The binder covers a surface of strands and loops on a DUF4430 domain-containing protein from Erysipelotrichaceae. This surface offers aromatic and aliphatic side chains for packing, alongside backbone groups available for hydrogen bonding.

Target sequence: MNNEKEMDCRGRDFGRNSGLCAGLQRVKTETVAGAKTINVTVVNEIDGTELFSGAIKTDAETLGGMLEGAPELKAKMETSTYGRLLTALLDVEQGDMATGPWWLYESENNEACKTAGFCPAVDETPIQDQDQFTFKYTDSY

Starting minibinder, 67 residues: VLKKKKKKKRRKRLMLQILNQQFSQEFKKYKKDKGIDDADDVDLEELKEYFSDKDEEIIDFIDKLLQ

Here is the predicted structure of the unmutated complex.
Amino acid sequence: MNNEKEMDCRGRDFGRNSGLCAGLQRVKTETVAGAKTINVTVVNEIDGTELFSGAIKTDAETLGGMLEGAPELKAKMETSTYGRLLTALLDVEQGDMATGPWWLYESENNEACKTAGFCPAVDETPIQDQDQFTFKYTDSY
Amino acid sequence: VLKKKKKKKRRKRLMLQILNQQFSQEFKKYKKDKGIDDADDVDLEELKEYFSDKDEEIIDFIDKLLQ
């Protein structure tokens, strides 16, 4: 009704807030932080334990942003000249890069993961609503 | 012998996944330069040679994975 716009402006609240917009609008869409739902499963494949399974609501545009903004995952990432690398989830730290264990992640429905054949770096993996990711802590076969 | 070849394939795939997660832009450029469409077709020794005059840190990383 009203205005598709109405929701954006009017329903927002009125206000002088109307004033303008300055502070006003800020609230409406931005307070819908978490408009995307990303389904996340975290498993330790070495012992078969599932460490997390749940939906993460996020406004982030990439997997790295989702990890950064999801305190329930307790993610750690290291920044390098190549981008950010996931190094810990849920207090479980990645091991030596030559021998592992490693935090690997995959998705059967994320377009970047499907296109590249393997999920790219966390900041190079755009995410969309309803994407599902499985994070696996694993050692070599 | 066949079981050992499957184990080596799984290990190679693991290494490629690790490389792609850490060096995804560099790995993407390598695949483009070599015309490789399937990430599973990447040869780690050729990948190492490609970076031998470009990026020593990637070489060191690949060497650790190959050990």

Binder helix 1 lies across the target strand W102–Y105 and reaches the loop residue F118. Helix 2 meets target P120, A121 and E124, while helix 4 touches target Y82, M97 and A98. All structures and outcomes here are computed predictions, and none comes from an experiment. Replacements are made in the binder, and each variant is compared with the baseline, the best design up to that point.

## Variant 1: Q21N, E26Q, L65F

Set against the starting design, the Q21N, E26Q and L65F variant has far inferior predicted binding. The shorter N21 gives up hydrogen bonds to the backbone of target W103 and Y105, and packing on L104, and bonds to the C119 backbone instead. Q26 still touches target Y82, and F65 gains W102. The lost strand contacts may matter, but no replacement can be blamed individually.

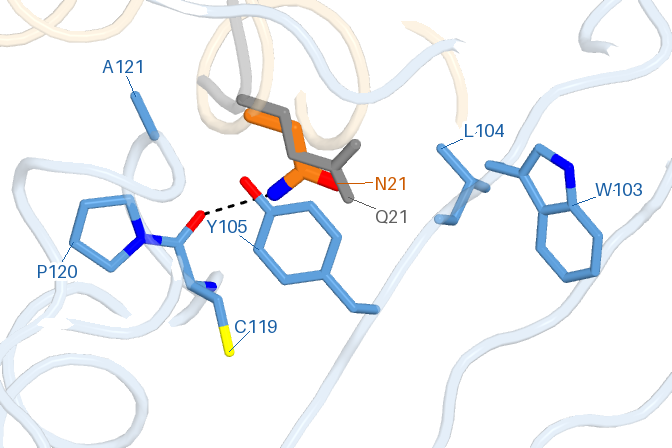
Q21N near target W103, Y105 and C119, with the old side chain gray, the new one orange and target residues blue. Throughout, dashed lines are the polar contacts of just the one model drawn; the description keeps to bonds found in a majority of the models.

## Variant 2: K3I, E26D, D40E

Following K3I, E26D and D40E, the complex is predicted to be less stable. D26, a carbon shorter than glutamate, no longer rests on target Y82, and neither I3 nor E40 makes a lasting contact. Elsewhere, binder L14 and Q21 lose their packing on target L104. New contacts with target Q94, M97 and C119 apparently do not compensate.

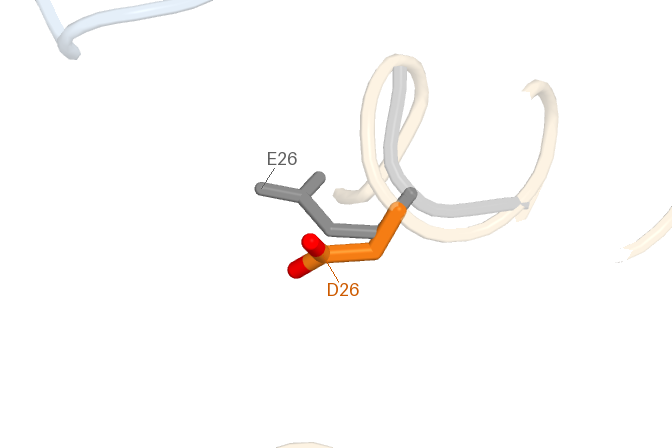
E26D, with the old binder laid onto the new pose and no target residue near enough to draw.

## Variant 3: Q21V, S24T, Q25H

Under Q21V, S24T and Q25H, modelled binding is far worse. The binder can no longer be placed reliably, so only the old contacts are informative. Q21 bonds to the backbone of target W103 and Y105, S24 to that of A121, and Q25 to E124. Valine cannot make side-chain hydrogen bonds, and threonine's extra methyl may crowd the target loop.

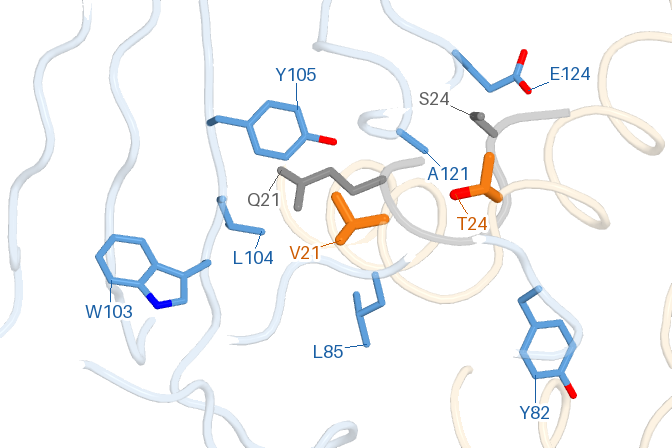
Q21V and S24T with target W103, Y105, A121 and E124.

## Variant 4: Q21Y, Q22Y, S24V

With Q21Y, Q22Y and S24V installed, the design is expected to be a far inferior binder. No dependable bound structure emerges. Tyrosine may be too large for the site where Q21 meets the target strand, and V24 lacks the hydroxyl that serine offers to target A121. The effect of replacing Q22, which lies against target L85, cannot be separated from these.

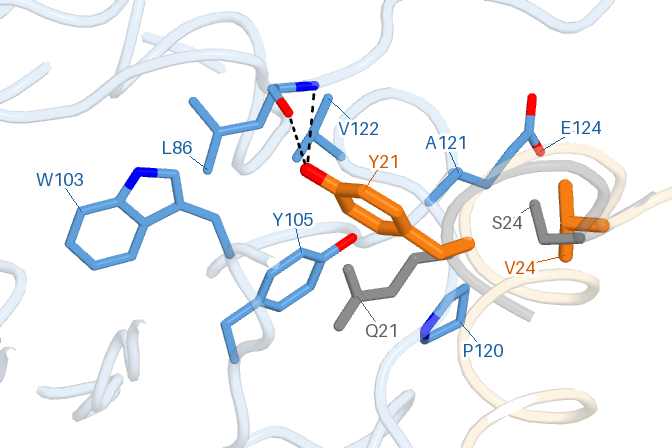
Q21Y and S24V with target W103, Y105, P120 and A121.

## Variant 5: N20M, Q22Y, K28F, F61I

Compared with the starting design, the N20M, Q22Y, K28F and F61I variant shows superior predicted binding. M20 exchanges asparagine's hydrogen bonds to the backbone of target F118 and C119 for packing that spans F118 and P120. F28 covers target A116 and P120, where lysine had no stable contact. Y22 keeps target L85 and adds M97, which I61 touches just as F61 did.

Wider nonpolar coverage of the target loops plausibly explains the gain, although the credit belongs to the set. All four replacements enter the baseline.

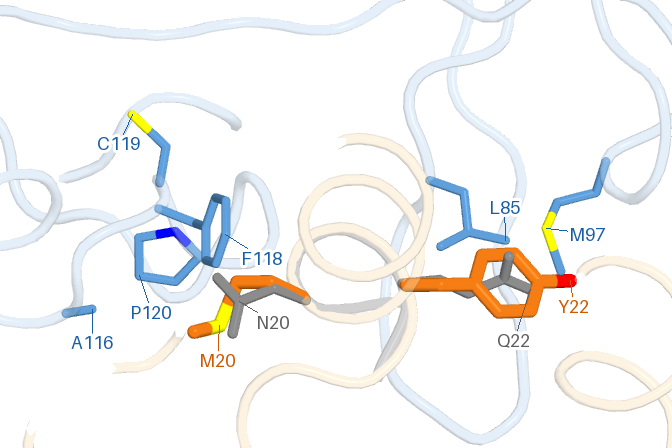
N20M and Q22Y with target L85, M97, F118 and P120.

## Variant 6: R13A, L16F, K31L

After R13A, L16F and K31L, the modelled complex is far less stable, and its arrangement is uncertain. In the baseline, R13 and L16 both press against target F118, and K31 bonds to the backbone of target A116. Alanine removes a long packing surface, phenylalanine adds bulk, and leucine has no amino group. Disturbed packing around F118 is one possible cause.

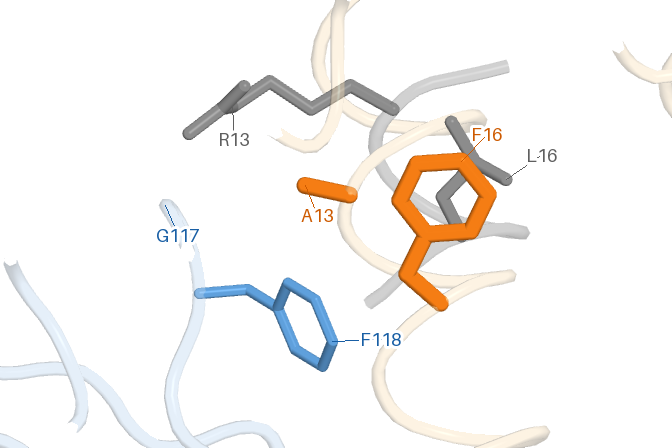
R13A and L16F beside target G117 and F118.

## Variant 7: K31D, I58M, L65K

Under K31D, I58M and L65K, predicted binding is much worse. D31 loses the hydrogen bond to target A116, and both M58 and the neighboring E57 leave target Y82. K65 only grazes target A98 and W102, and the bond from its backbone to Y141 is gone. Helix 4 probably loses support at both sites, with a charge now beside nonpolar residues.

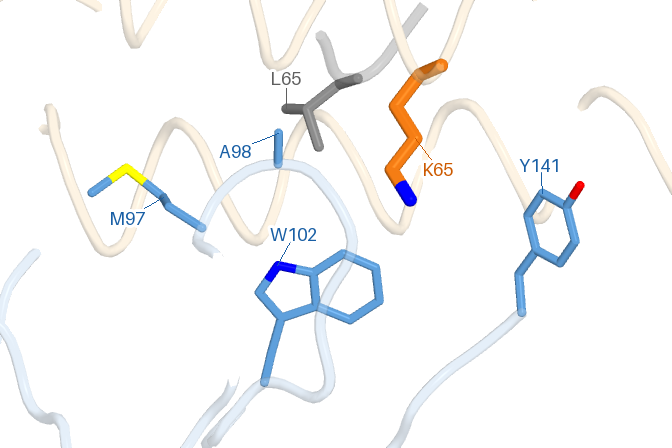
L65K with target M97, A98, W102 and Y141.

## Variant 8: Q21N, Y22M, K34F

Carrying Q21N, Y22M and K34F, the design is predicted to be an inferior binder. N21 bonds to target Y105 and C119 but lacks glutamine's contacts with W103 and L104. M22 retains target L85 and M97 and adds W102, while position 34 stays off the interface. With gains and losses mixed, the contacts do not clearly explain the decline, though removing the ring at 22 may contribute.

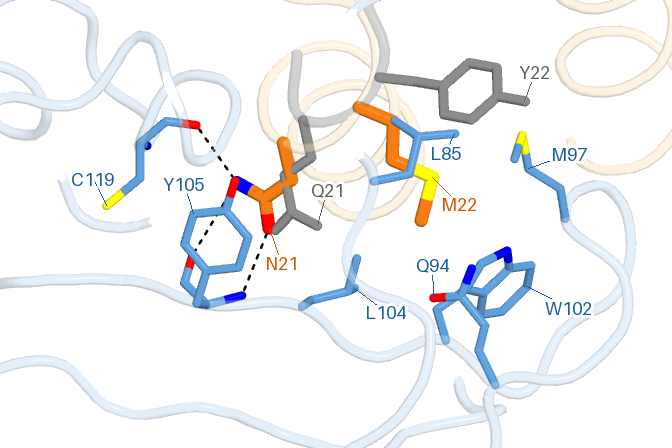
Q21N and Y22M with target L85, M97, W102, Y105 and C119.

## Variant 9: M20R, S24Q, E57A

Against the baseline, the M20R, S24Q and E57A variant has far inferior computed binding. Its position on the target is unresolved. Baseline M20 and S24 both touch target P120, so a charged arginine and a longer glutamine may fit poorly against this loop. Alanine also removes most of the side chain through which E57 contacts target Y82.

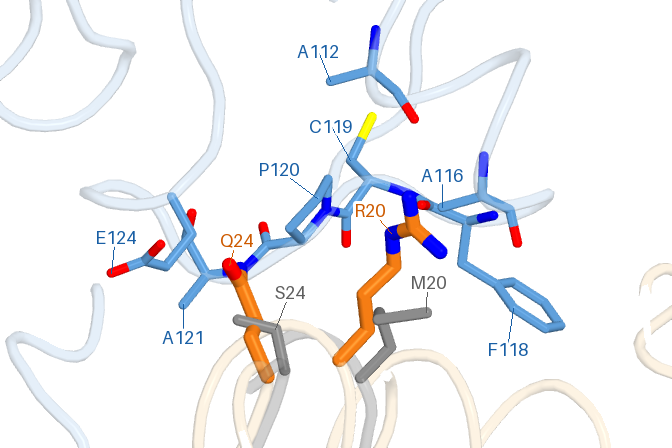
S24Q and M20R, with the variant laid onto the earlier design's pose, near target F118, P120 and A121.

## Variant 10: F23I, S24I, Q25H

Following F23I, S24I and Q25H, the complex is predicted to be far less stable, with no trustworthy binding geometry. The baseline residues engage target Y82, P120–A121 and E124, respectively. Threonine, valine, glutamine and isoleucine at binder position 24 all accompany large losses. This suggests a site sized for serine, although each replacement comes with others.

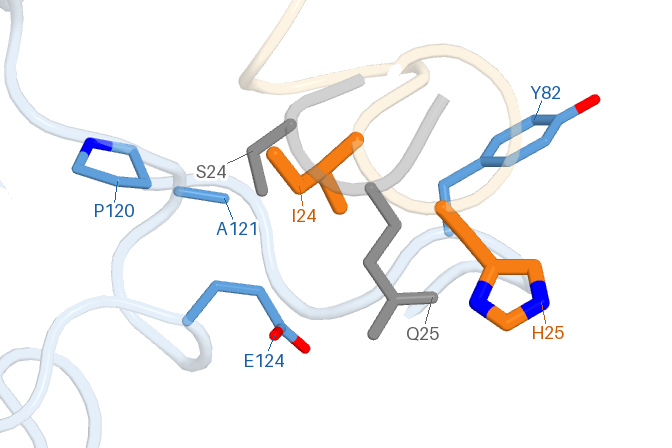
S24I and Q25H with target Y82, P120, A121 and E124.

## Variant 11: L16I, Q21N

Under L16I and Q21N, predicted binding is better. I16 keeps leucine's contact with target F118. N21 releases target W103 and L104, but its side chain bridges the backbones of Y105 and C119, and its own backbone bonds to Y105. Nearby, binder M20 gains packing on target C119 and a backbone-to-backbone bond with A121, and Y22 bonds to the backbone of target L86.

The shorter amide may let the end of helix 1 seat more closely. Since Q21N also appears in variants 1 and 8, any benefit seems to depend on the accompanying residues. Both replacements are carried forward.

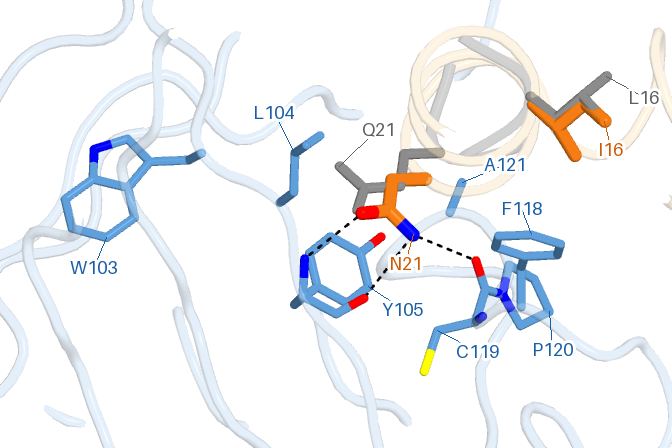
Q21N and L16I with target W103, Y105, F118 and C119.

## Variant 12: L14I, Q25H

With L14I and Q25H in place, the design is expected to be a poorer binder. I14 keeps target Y141 but loses W102, perhaps because isoleucine branches closer to the backbone. H25 merely brushes target E124, to which glutamine was hydrogen bonded. Binder S24 picks up a bond to E124 and I58 gains target Y82, apparently without offsetting the losses.

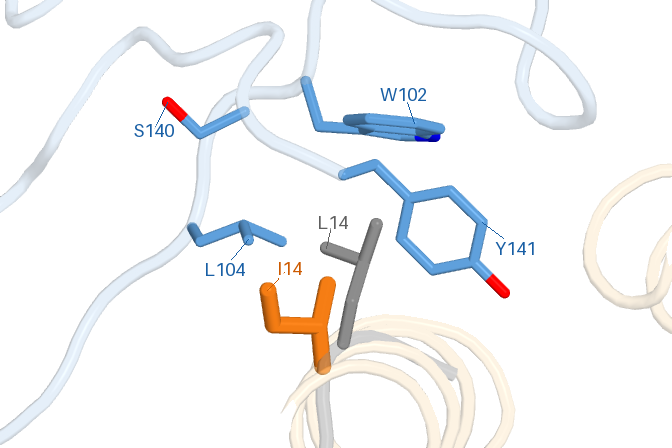
L14I with target W102, L104, S140 and Y141.

## Variant 13: Y22F, F23W, E57L

Set against the baseline, the Y22F, F23W and E57L variant shows far inferior predicted binding and cannot be positioned with confidence. Baseline Y22 nestles among target L85, L86, Q94, M97 and W103, bonding to Q94 and the backbones of L86 and W103. Phenylalanine lacks the hydroxyl for such bonds, a likely cost. W23 may also crowd target Y82 and M97, whereas E57 had only marginal contact to lose.

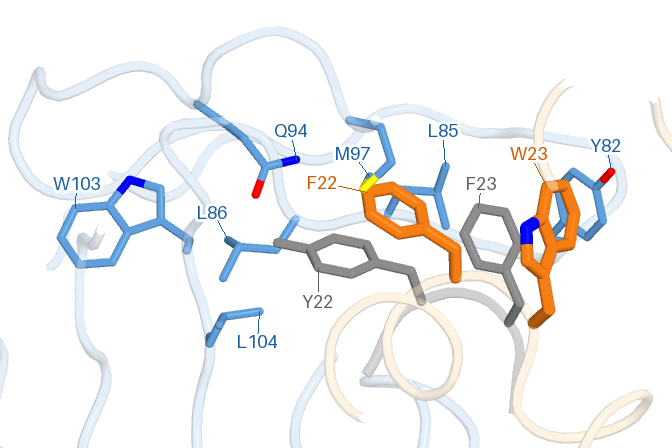
Y22F and F23W, with the variant laid onto the earlier design's pose, near target Y82, L86, Q94, M97 and W103.

## Variant 14: K3S, D37E, L65F

Following K3S, D37E and L65F, the modelled complex is more stable. F65 keeps leucine's packing on target W102 and extends it to Y141, while binder K64 gains target T99. Positions 3 and 37 have no persistent target contact before or after. The added ring among aromatic neighbors is therefore the likeliest contributor, though it is not tested alone. All three replacements join the baseline.

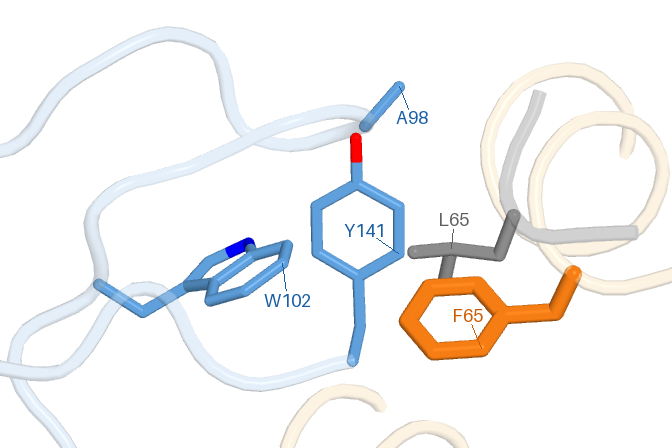
L65F with target A98, W102 and Y141.

## Variant 15: L14M, Q25D, K64Y

Under L14M, Q25D and K64Y, computed binding is better. The flexible M14 retains target W102 and trades Y141 for L104, D139 and S140. Y64 keeps target A98 and T99, adds packing on W102 and hydrogen bonds to S140, which binder F65 now also touches.

D25, in contrast, replaces a hydrogen bond to target E124 with a nearby like charge. The gains around W102 plausibly outweigh that repulsion, and all three replacements are kept.

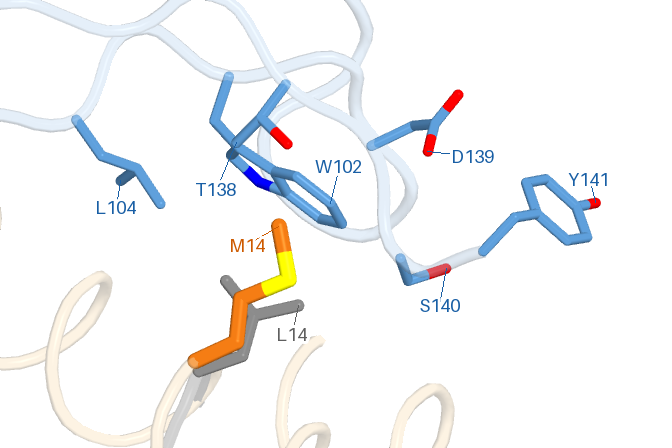
L14M with target W102, L104, D139 and S140.

## Variant 16: I16L, E26Q, K31M

With I16L, E26Q and K31M installed, the design is predicted to be a far inferior binder, with no well-defined placement. Baseline I16 lies on target F118, E26 lies on Y82, and K31 scarcely reaches A116. These contacts do not explain so large a loss, particularly as leucine occupies position 16 in earlier baselines.

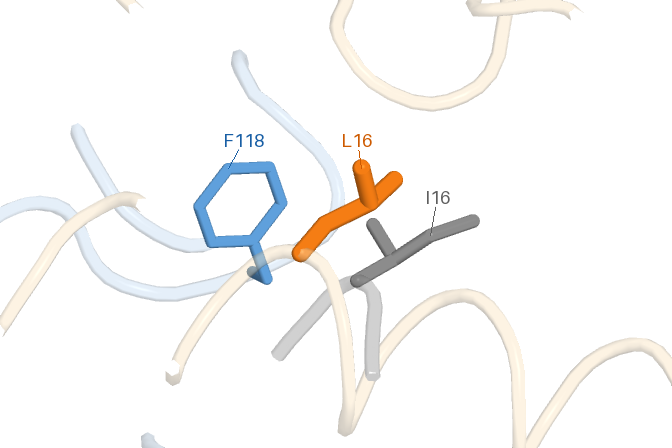
I16L beside target F118.

## Variant 17: K31M, K32E

The K31M and K32E variant is essentially indistinguishable from the baseline in predicted binding. M31 swaps a glancing contact with target A116 for packing on the target's L24, and position 32 remains uninvolved. Neither replacement is kept. Their tolerance suggests that K31M alone does not account for the loss in variant 16.

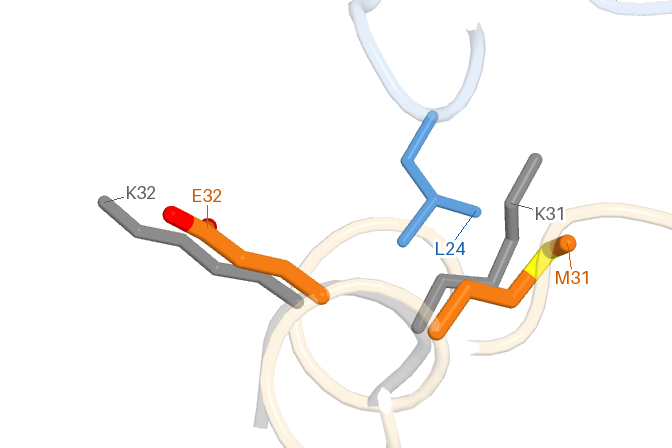
K31M and K32E with target L24, the old binder laid onto the new pose.

## Variant 18: I18L, Y22V, D25Q, E57R

After I18L, Y22V, D25Q and E57R, the complex is predicted to be far less stable, and its structure is unreliable. Valine removes both the ring and the hydroxyl with which Y22 engages the site around target L86, Q94 and W103, probably a major cost. L18 may also alter packing on target W102 and L104, and R57 reverses a charge at the rim. Removing the like charge near target E124 does not rescue the set.

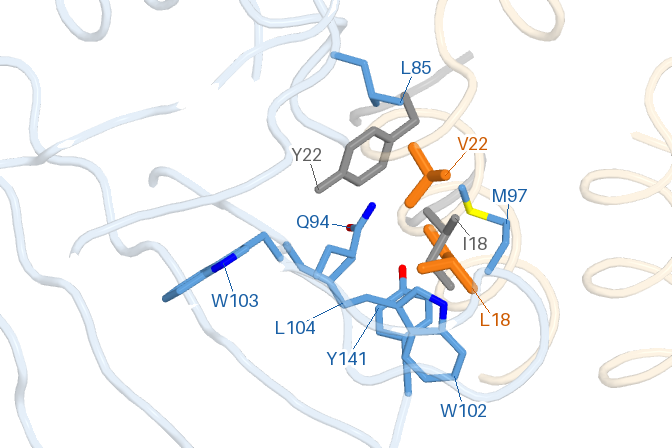
Y22V and I18L with target L85, Q94, M97, W102, W103 and L104.

## The resulting design

The best design is variant 15, which also carries the replacements of variants 5, 11 and 14. Its predicted binding is far better than that of the starting design, and its interface is modelled with confidence.

Final sequence: VLSKKKKKKRRKRMMIQILMNYFSDEFFKYKKDKGIEDADDVDLEELKEYFSDKDEEIIDIIDYFLQ

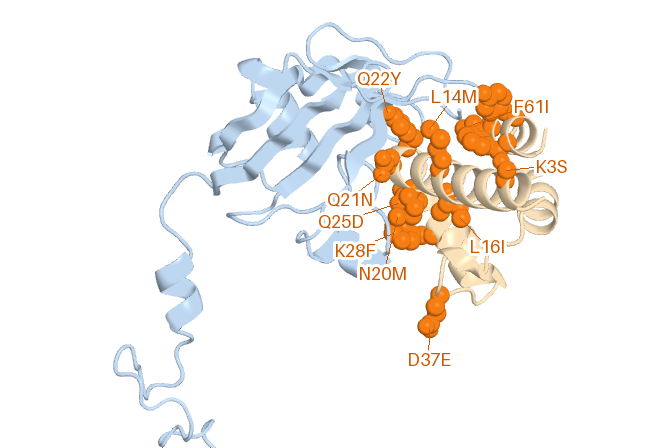
The whole final complex, with the target pale blue, the binder pale orange and side chains that differ from the start as orange spheres.

The predictions favor a center of hydrogen bonds to the target backbone. Binder Q17 and the short amide N21 engage target Y105, with N21 also reaching C119. A tyrosine at 22 combines packing with bonds to target L86, Q94 and W103, and a small serine at 24 fits against P120 and A121.

Around this center, they favor nonpolar and aromatic side chains. Binder I16, M20 and F28 cover the target's A116–P120 segment, and M14, I18, Y64 and F65 surround target W102. Binder F23, E26 and D55 hold target Y82, while I61 rests on M97 and A98.

The predictions disfavor designs that enlarge S24, remove the hydroxyl or ring of Y22, put valine or tyrosine at 21 or histidine at 25, replace E26 or E57, or introduce a positive charge at 20 or 65. D25 is tolerated beside target E124 but is not shown to help. Because every variant combines replacements, each of these single-position preferences remains an inference.